The target was a DUF424 family protein from Candidatus Thermoplasmatota.

Target sequence: MNQEGGDTVSQAKKICIKMYVVGNEIMVAACDAELVGKTLKDGDINFKVSKDFYYDIQGDMKMLEEHLQKATIANLVGERCVKCGVEMGLIMEENILIIDGVPHAQFALMI

Starting nanobody (VHH), numbered sequentially rather than by an antibody scheme: QVQLQESGGGLVQPGGSLTLSCAASGYTYSIFAMGWFRQAPGKENEGVAAIITFEGRTTYADSVKGRFTISRDNAKDTVYLRMNSLKPEDTAIYYCASKTWEGIPRGKYDYWGQGTQVTVSS

Predicted structure:
């Protein structure tokens, strides 16, 4: 009970990650693991944290950082994933969207 | 499943201004970029302006820099193309398009509107 709640970021694989490589684009989709499969509500639109889109592997924050260093496009859902993008200087805080209390952010190096 | 609907086209005199709108609907969280394209009679489709929806970073074709501005509504589901100092050469059908995460394997704009006509003539 307490041991998992008190140190979830440093000790557990709390991130789902999927990488897509098409031509010159390397896209990383990542979400906090507890969010996979959930639907976040935003008015009449439902944001699906789809397992097929976000989950190929489960990993820790170090693994996420390594993937984001390679990414040309990223889609991040959840406090841990978005915070990682902010700390790496890839996500500006003003560009974070809150959906159903959950942060969501994206970056793209080219249009 | 994204749908795009353009509006705001019409007839305008040279030197005039016009603002186009593109409303996105459906699963709009999948959109990471939107752009405007145009096709004049007898010419190839060309990119005009694009915006990254969450970052707000923009790009423009050289032929429209300083005259056209792309922007996004705070609601994030609508983009605008404000066109100033219009010239007869700007006459075209203008299309709104989006790049989505579903389209990543193709690497291109994957949803397109039906187009809106802009005619610049005296």
């Amino acid at each position: 009970m307490n041991q998992e709640g008190g140190d979830t970021v440093s000790q557990a694989k709390k991130i789902c990650i999927k990488m897509y490589v098409v031509g010159n684009e390397i896209m990383v989709a990542a979400c906090d693991a507890e969010l996979v499969g959930k639907t976040l509500k935003d008015g009449d639109i439902n944001f699906k944290v789809s397992k097929d889109f976000y989950y190929d592997i489960q990993g820790d924050m170090k693994m996420l950082e390594e993937h984001l260093q390679k990414a040309t496009i990223a889609n991040l859902v959840g406090e841990r994933c978005v915070k990682c993008g902010v700390e790496m200087g890839l996500i500006m805080e003003e560009n974070i969207l809150i959906i159903d209390g959950v942060p969501h952010a994206q970056f793209a190096l080219m249009i | 499943q994204v749908q795009l609907q353009e509006s705001g086209g019409g007839l305008v005199q040279p030197g005039g201004s016009l603002t186009l709108s593109c409303a996105a609907s459906g699963y709009t969280y999948s959109i990471f970029a939107m752009g405007w394209f145009r096709q004049a009679p007898g010419k190839e489709n060309e990119g005009v302006a694009a915006i990254i929806t969450f970052e707000g970073r923009t790009t423009y074709a050289d032929s429209v820099k300083g005259r056209f501005t792309i922007s996004r509504d705070n609601a994030k589901d609508t983009v605008y193309l404000r066109m100033n100092s219009l010239k007869p050469e700007d006459t075209a059908i203008y299309y709104c398009a989006s790049k989505t995460w579903e389209g990543i394997p193709r690497g291109k704009y994957d949803y397109w509107g039906q187009g809106t006509q802009v005619t610049v003539s005296s």

All structures and outcomes described here were predicted by computation, and none was measured.

## Mutant 1: I104V

The CDR3 mutation I104V performed about as well in silico as the starting nanobody, which remained the parent sequence. Ile104 had rested against Tyr20 and Met27 of the target, whereas valine, one carbon smaller, reached only Met27. The contact with Tyr20 therefore appeared to contribute little in this pose.

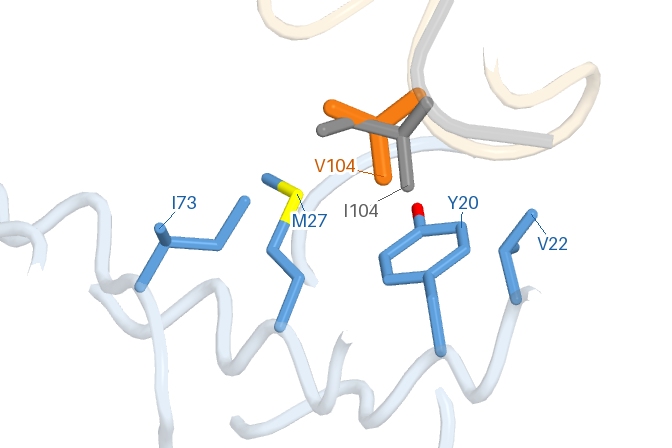
I104V beside target Tyr20, Val22, Met27 and Ile73, with the old side chain in gray, the new one in orange and target residues in blue. Only one of the repeated predictions is pictured each time, with dashes for its possible hydrogen bonds; a bond that most other predictions lack is treated as absent in the text.

## Mutant 2: W101N

W101N, also in CDR3, underperformed in silico and was dropped. Trp101 had lain against the target's Met27, Phe53, Asn75 and Gln106, forming a hydrogen bond with the last. The asparagine mutant could not be placed reliably on the target. Asparagine can form hydrogen bonds too, but its small amide was probably no substitute for the broad indole ring.

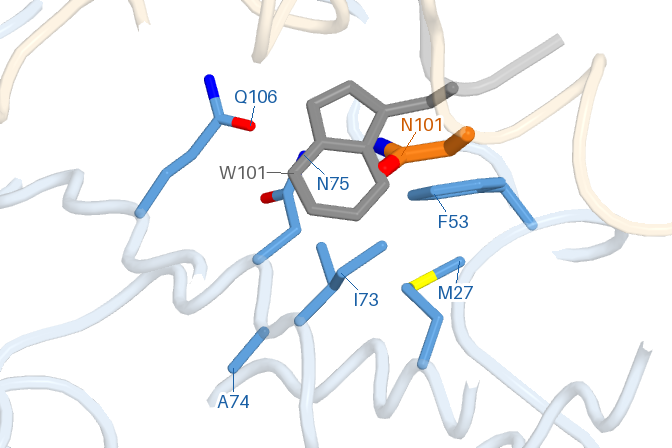
W101N with target Met27, Phe53, Ile73, Ala74, Asn75 and Gln106.

## Mutant 3: G26L+E55K

The double mutant G26L+E55K outperformed the parent sequence in silico and replaced it. In CDR1, Gly26 had grazed target Ile45, and Leu26 found no lasting partner. In CDR2, Glu55 had touched target Phe107 and hydrogen-bonded to the Ala108 backbone. Lys55 bonded to the backbone of both Ala108 and Ile111 and lay against Ile111, the target's last residue. A long side chain ending in an amine plausibly suited the exposed oxygens near that chain end.

The pose also shifted. Binder Phe32 moved from target Ile73 to Ile111, while binder Phe54 and Glu102 gained target Phe107 and Phe53, respectively. Binder Tyr27 parted from target Phe47, and binder Ile52 from target Ala108. Neither mutation was tested alone, so the gain could not be assigned to either.

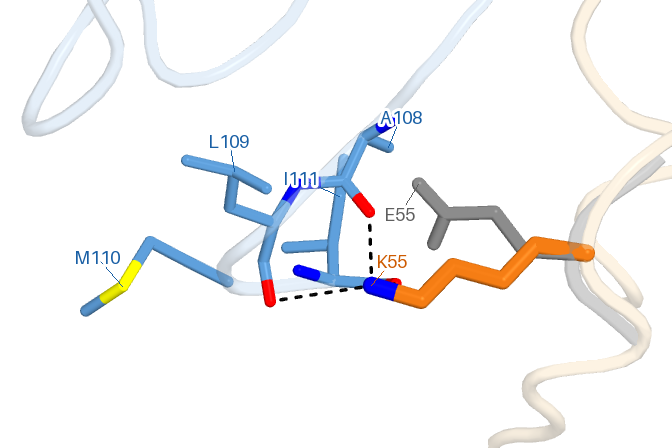
E55K near target Ala108, Leu109, Met110 and Ile111, with the old binder superimposed on the new pose.

## Mutant 4: Y29I+W101L

Y29I+W101L underperformed the new parent sequence by a wide margin in silico. Tyr29 in CDR1 had occupied a largely hydrophobic target patch of Ile45, Phe47, Leu97, Ile99 and His104, while Trp101 had covered target Met27, Phe53, Ala74, Asn75 and Gln106. No dependable pose emerged for the mutant. Both replacements were nonpolar, suggesting that ring size or shape mattered at one or both sites. Neither was retained.

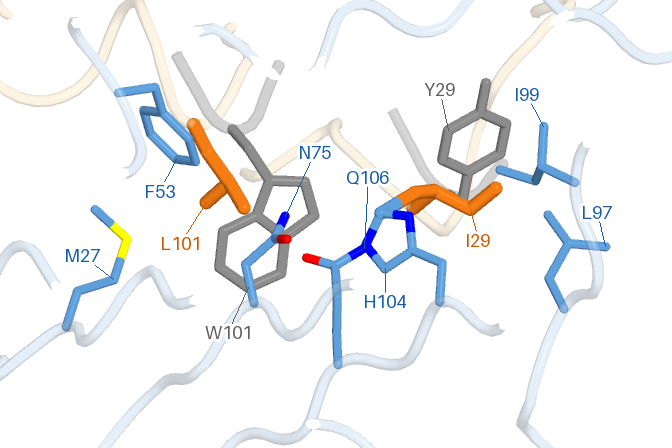
Y29I+W101L among target Met27, Phe53, Asn75, Leu97, Ile99, His104 and Gln106.

## Mutant 5: K99I

With K99I, at the base of CDR3, the nanobody underperformed severely in silico, and the lysine was kept. Lys99 had made no persistent contact with the target, yet its replacement left the binding mode uncertain. The contacts did not explain this result, although the lysine may have helped to support the loop.

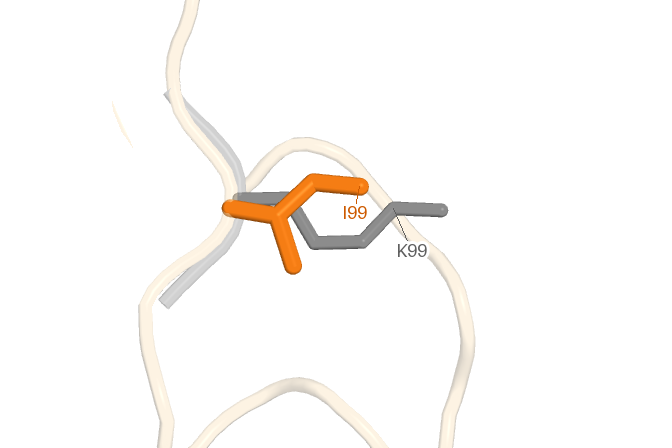
K99I superimposed on the parent pose, with no target residue near enough to be drawn.

## Mutant 6: I104V

When I104V was repeated on the G26L+E55K background, it underperformed in silico and was discarded. In the shifted pose, binder Ile104 touched target Val22 and Met27, rather than Tyr20 and Met27, and shortening it left no convincing arrangement of the complex. A mutation that had been neutral was thus now costly, possibly because the side chain had different neighbours.

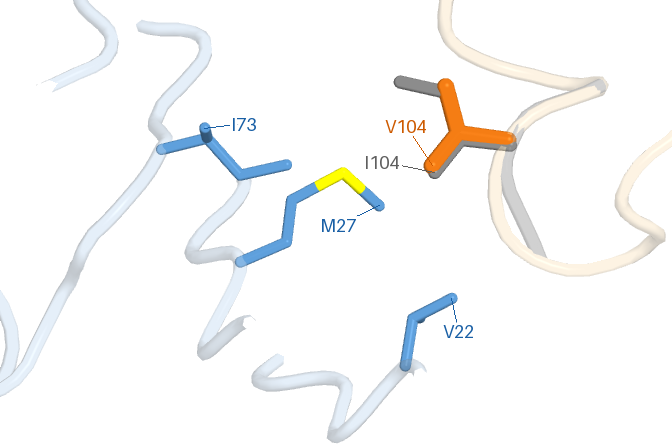
I104V overlaid on the parent pose, beside target Val22, Met27 and Ile73.

## Mutant 7: I104F

I104F greatly outperformed the parent sequence in silico and was carried forward. Phe104 preserved the isoleucine's contacts with target Val22 and Met27 and extended to Ile73. Binder Phe32 also regained its contact with that same target isoleucine. The flat, nonpolar ring seemed to span this hydrophobic patch more completely than the branched side chain had.

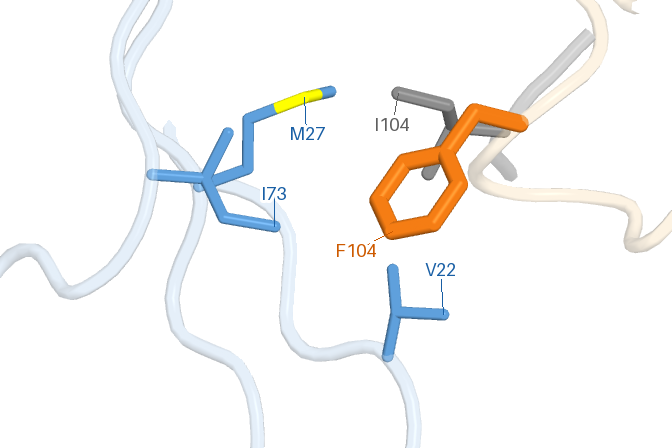
I104F with target Val22, Met27 and Ile73.

## Mutant 8: G103S

The neighbouring CDR3 mutation G103S underperformed heavily in silico and was not adopted. Gly103 had no stable partner on the target, and the serine mutant gave no well-defined complex. No lost contact of the glycine could account for this. Glycine permits backbone angles that other residues disfavour, so it may have allowed the loop to present Trp101 and Phe104 together.

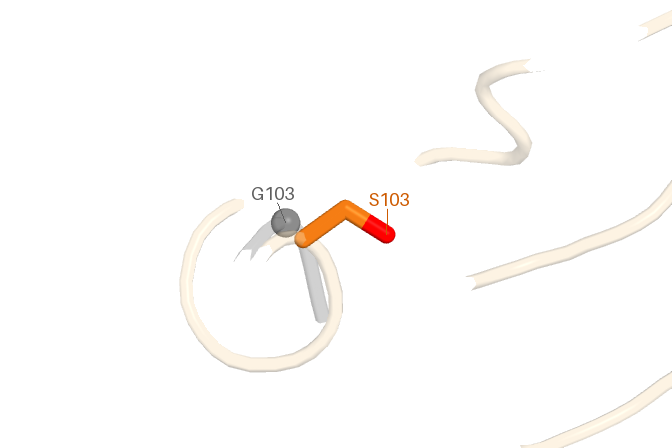
G103S, with no target residue within drawing range.

## Mutant 9: R57L

In CDR2, R57L underperformed by a large margin in silico, leaving the parent sequence unchanged. Arg57 had hydrogen-bonded to the backbone of target Met110 and leaned on Ile111. Leucine only brushed Met110, and binder Lys55 no longer rested against Ile111. The shorter side chain, unable to donate a hydrogen bond, apparently disturbed the fit around the target's C-terminus.

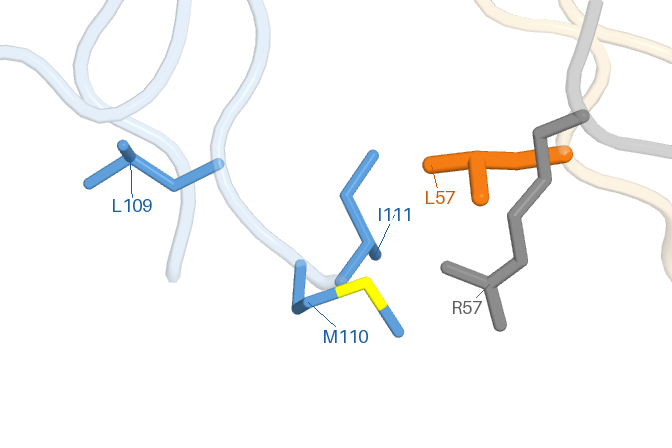
R57L beside target Leu109, Met110 and Ile111.

## Mutant 10: Y29A+R57P

Combining Y29A+R57P produced a mutant that greatly underperformed in silico and was set aside. Binder Tyr29 had contacted target Phe47, Leu97, Ile99 and His104, and binder Arg57 had engaged Met110 and Ile111. Without them, the nanobody had no reliable placement. Alanine removed an aromatic ring, while proline removed a hydrogen-bonding side chain and could have distorted CDR2, but the two effects could not be separated.

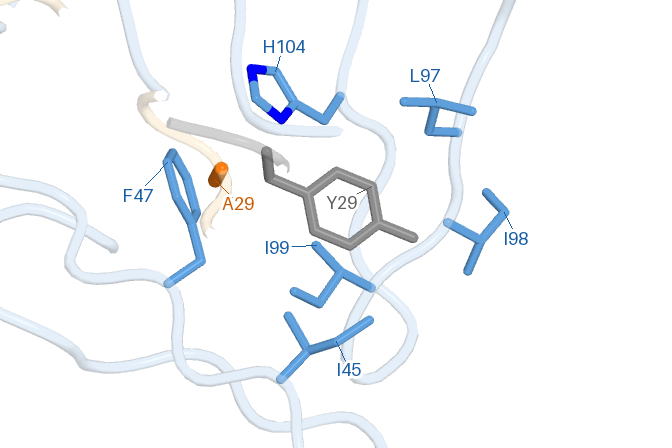
Y29A superimposed on the parent pose, among target Ile45, Phe47, Leu97, Ile98, Ile99 and His104.

## Mutant 11: F32N+E102P

In silico, F32N+E102P sharply underperformed the parent sequence, which was retained. Phe32 in CDR1 had bridged target Ile73 and Ile111, and Glu102 in CDR3 had hydrogen-bonded to target Ser50 while lying against Phe53. The mutant's pose was unresolved. A polar amide between two isoleucines, the loss of the hydrogen bond, or a proline constraining the loop could each have contributed.

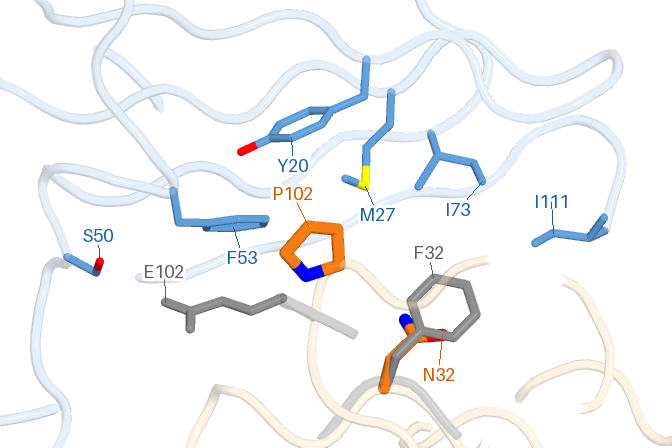
F32N+E102P overlaid on the parent pose, with target Tyr20, Met27, Ser50, Phe53, Ile73 and Ile111.

## Mutant 12: R57I

R57I underperformed in silico, so the arginine stayed. Ile57 lacked the hydrogen bond to the target's Met110 backbone and made only glancing contact with Ile111, against which binder Lys55 again ceased to pack. Together with R57L, this suggested that the site favoured the reach and polar tip of arginine over a branched hydrocarbon, despite the nonpolar target side chains nearby.

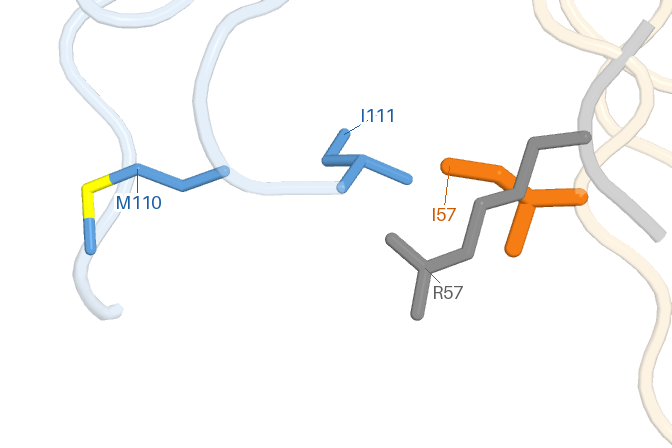
R57I next to target Met110 and Ile111.

## Mutant 13: Y27L

The CDR1 mutant Y27L outperformed its predecessor in silico and became the parent sequence. Tyr27 had by this stage recovered its contact with target Phe47, whereas Leu27 made no consistent contact with the target. The contacts therefore did not explain the gain. An effect on the shape of CDR1 was possible, but was not demonstrated.

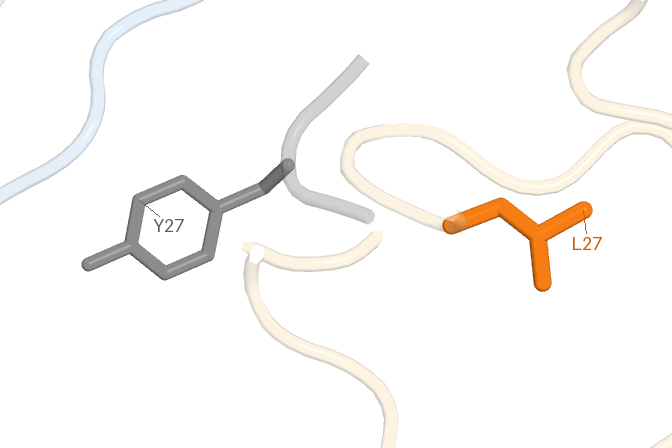
Y27L with the old binder superimposed on the new pose and no target residue close enough to show.

## Mutant 14: F104V

Introducing F104V into CDR3 caused the nanobody to underperform in silico, and the mutation was not kept. Phe104 had spanned target Val22, Met27 and Ile73, but valine touched only Met27. Although hydrophobic, it was presumably too short to cover the patch.

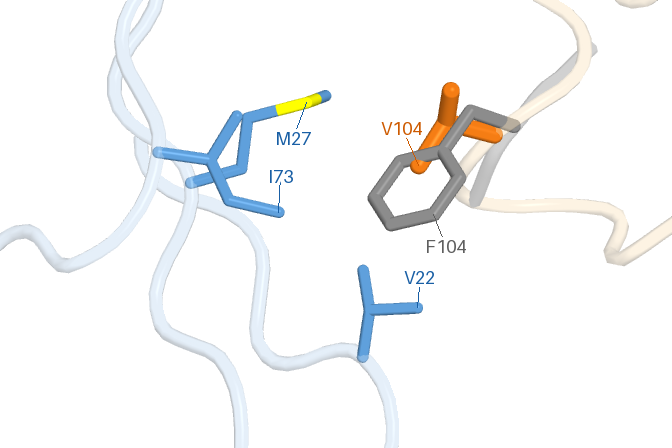
F104V beside target Val22, Met27 and Ile73.

## Mutant 15: F104N

F104N drastically underperformed the parent sequence in silico and was discarded. The ring that had met target Val22, Met27 and Ile73 gave way to a small amide, and no trustworthy pose remained. Those target side chains offered little opportunity for hydrogen bonding, so burying asparagine among them was probably unfavourable.

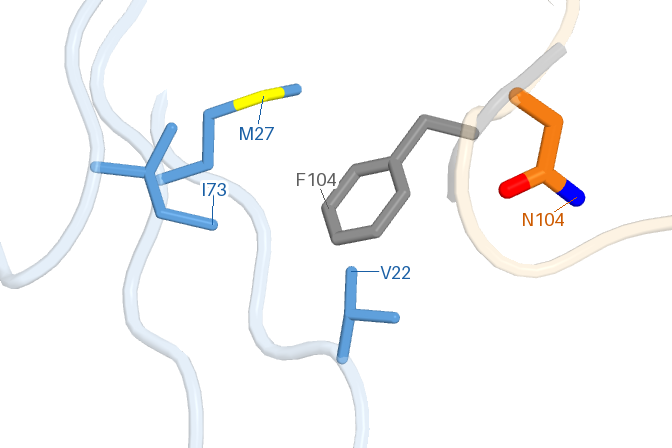
F104N overlaid on the parent pose, near target Val22, Met27 and Ile73.

## Mutant 16: F104I

The reversion F104I underperformed by a wide margin in silico, so phenylalanine was retained. Isoleucine still reached target Val22 and Met27 but missed Ile73. In CDR1, Thr28 also lost target Leu97, and Tyr29 lost target Phe47. Isoleucine fared worse than valine had, despite keeping more of the local contacts, so coverage of the patch could not alone explain the order. The CDR1 losses may have added to the penalty.

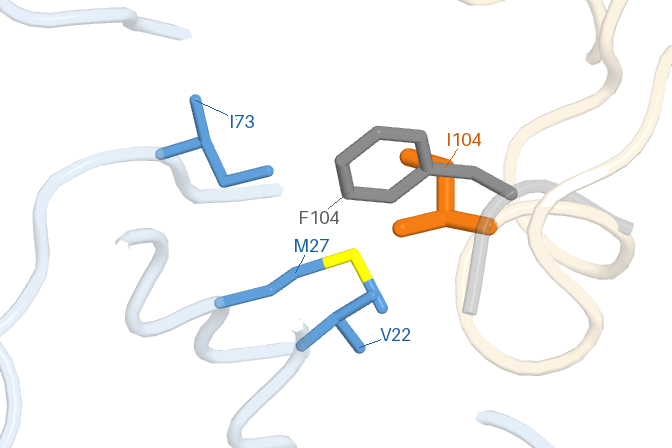
F104I with target Val22, Met27 and Ile73.

## Mutant 17: F104Y

F104Y, which added a hydroxyl to the ring, strongly underperformed in silico and was dropped. Of the phenylalanine's target partners, tyrosine kept Val22 but lost Met27 and Ile73, and binder Thr28 separated from target Leu97. Aromatic character thus seemed insufficient. The cost of burying a hydroxyl may have kept the ring from settling into the nonpolar patch.

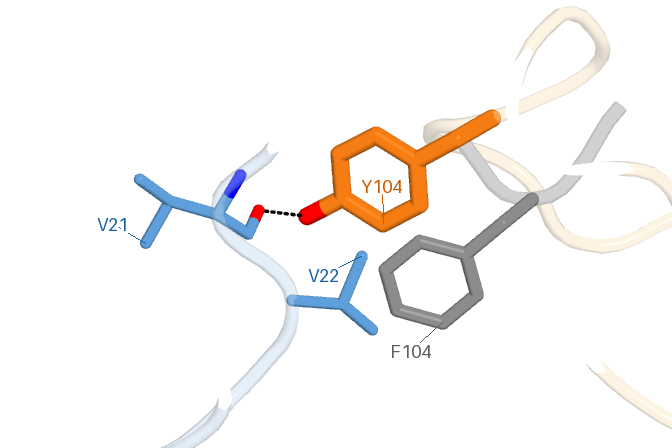
F104Y near target Val21 and Val22, with the old binder superimposed on the new pose.

## Mutant 18: R106E

The charge reversal R106E in CDR3 underperformed severely in silico, and the parent sequence stood. Neither arginine nor glutamate held a lasting contact with the target, although binder Thr28 again lost target Leu97. The contacts offered little explanation for so large an effect, and altered loop conformation or electrostatics remained conjectures.

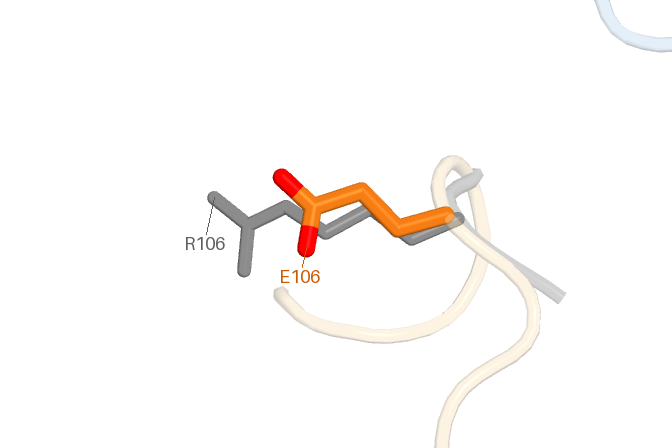
R106E, with no target residue near enough to appear.

## The final design and the preferences of the target

The best design was mutant 13, which carried G26L+Y27L+E55K+I104F. It far outperformed the starting nanobody in silico, although its interface was predicted with only moderate confidence.

Final sequence: QVQLQESGGGLVQPGGSLTLSCAASLLTYSIFAMGWFRQAPGKENEGVAAIITFKGRTTYADSVKGRFTISRDNAKDTVYLRMNSLKPEDTAIYYCASKTWEGFPRGKYDYWGQGTQVTVSS

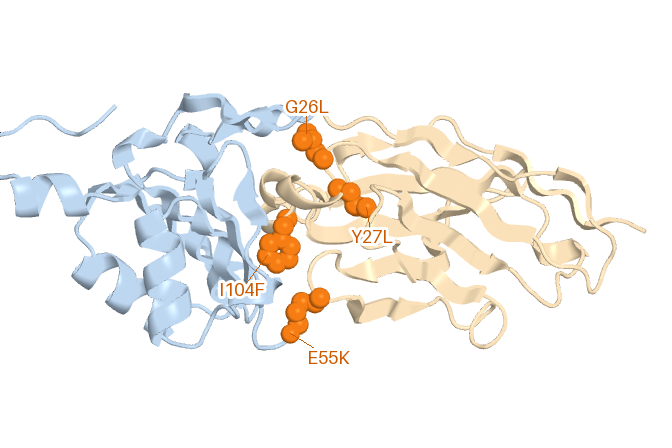
The whole final complex, with the target in pale blue, the binder in pale orange and the side chains that differ from the start as orange spheres.

The predictions favoured aromatic side chains over the target's hydrophobic patches. The clearest case was binder position 104, where phenylalanine covered target Val22, Met27 and Ile73 and outperformed valine, isoleucine, asparagine and tyrosine. Tryptophan was preferred at binder position 101, against target Met27, Phe53, Ile73, Ala74, Asn75 and Gln106. In CDR1, Tyr29 covered target Ile45, Phe47, Leu97 and Ile99, and Phe32 joined Ile73 to Ile111. Both appeared worth preserving, as did binder Glu102 with its hydrogen bond to target Ser50, although these three were mutated only in pairs. Binder Thr28, Ile52, Phe54 and Pro105 completed the modelled interface but were never varied.

Near the target's C-terminus, the predictions favoured long, basic side chains able to donate hydrogen bonds to the backbone. Binder Lys55, gained together with Leu26, bonded to target Ala108. Arg57 was preferred to leucine or isoleucine, even though in the final model it only rested against target Ile111. At binder position 27, leucine was favoured over tyrosine without a steady contact of its own.

The predictions argued against shrinking the contact aromatics at binder positions 101 and 104, adding polarity at 104, or placing a branched hydrophobic residue at 57. They also favoured keeping Lys99, Gly103 and Arg106 in CDR3, where the one substitution tried at each was very costly despite the absence of a lasting target contact.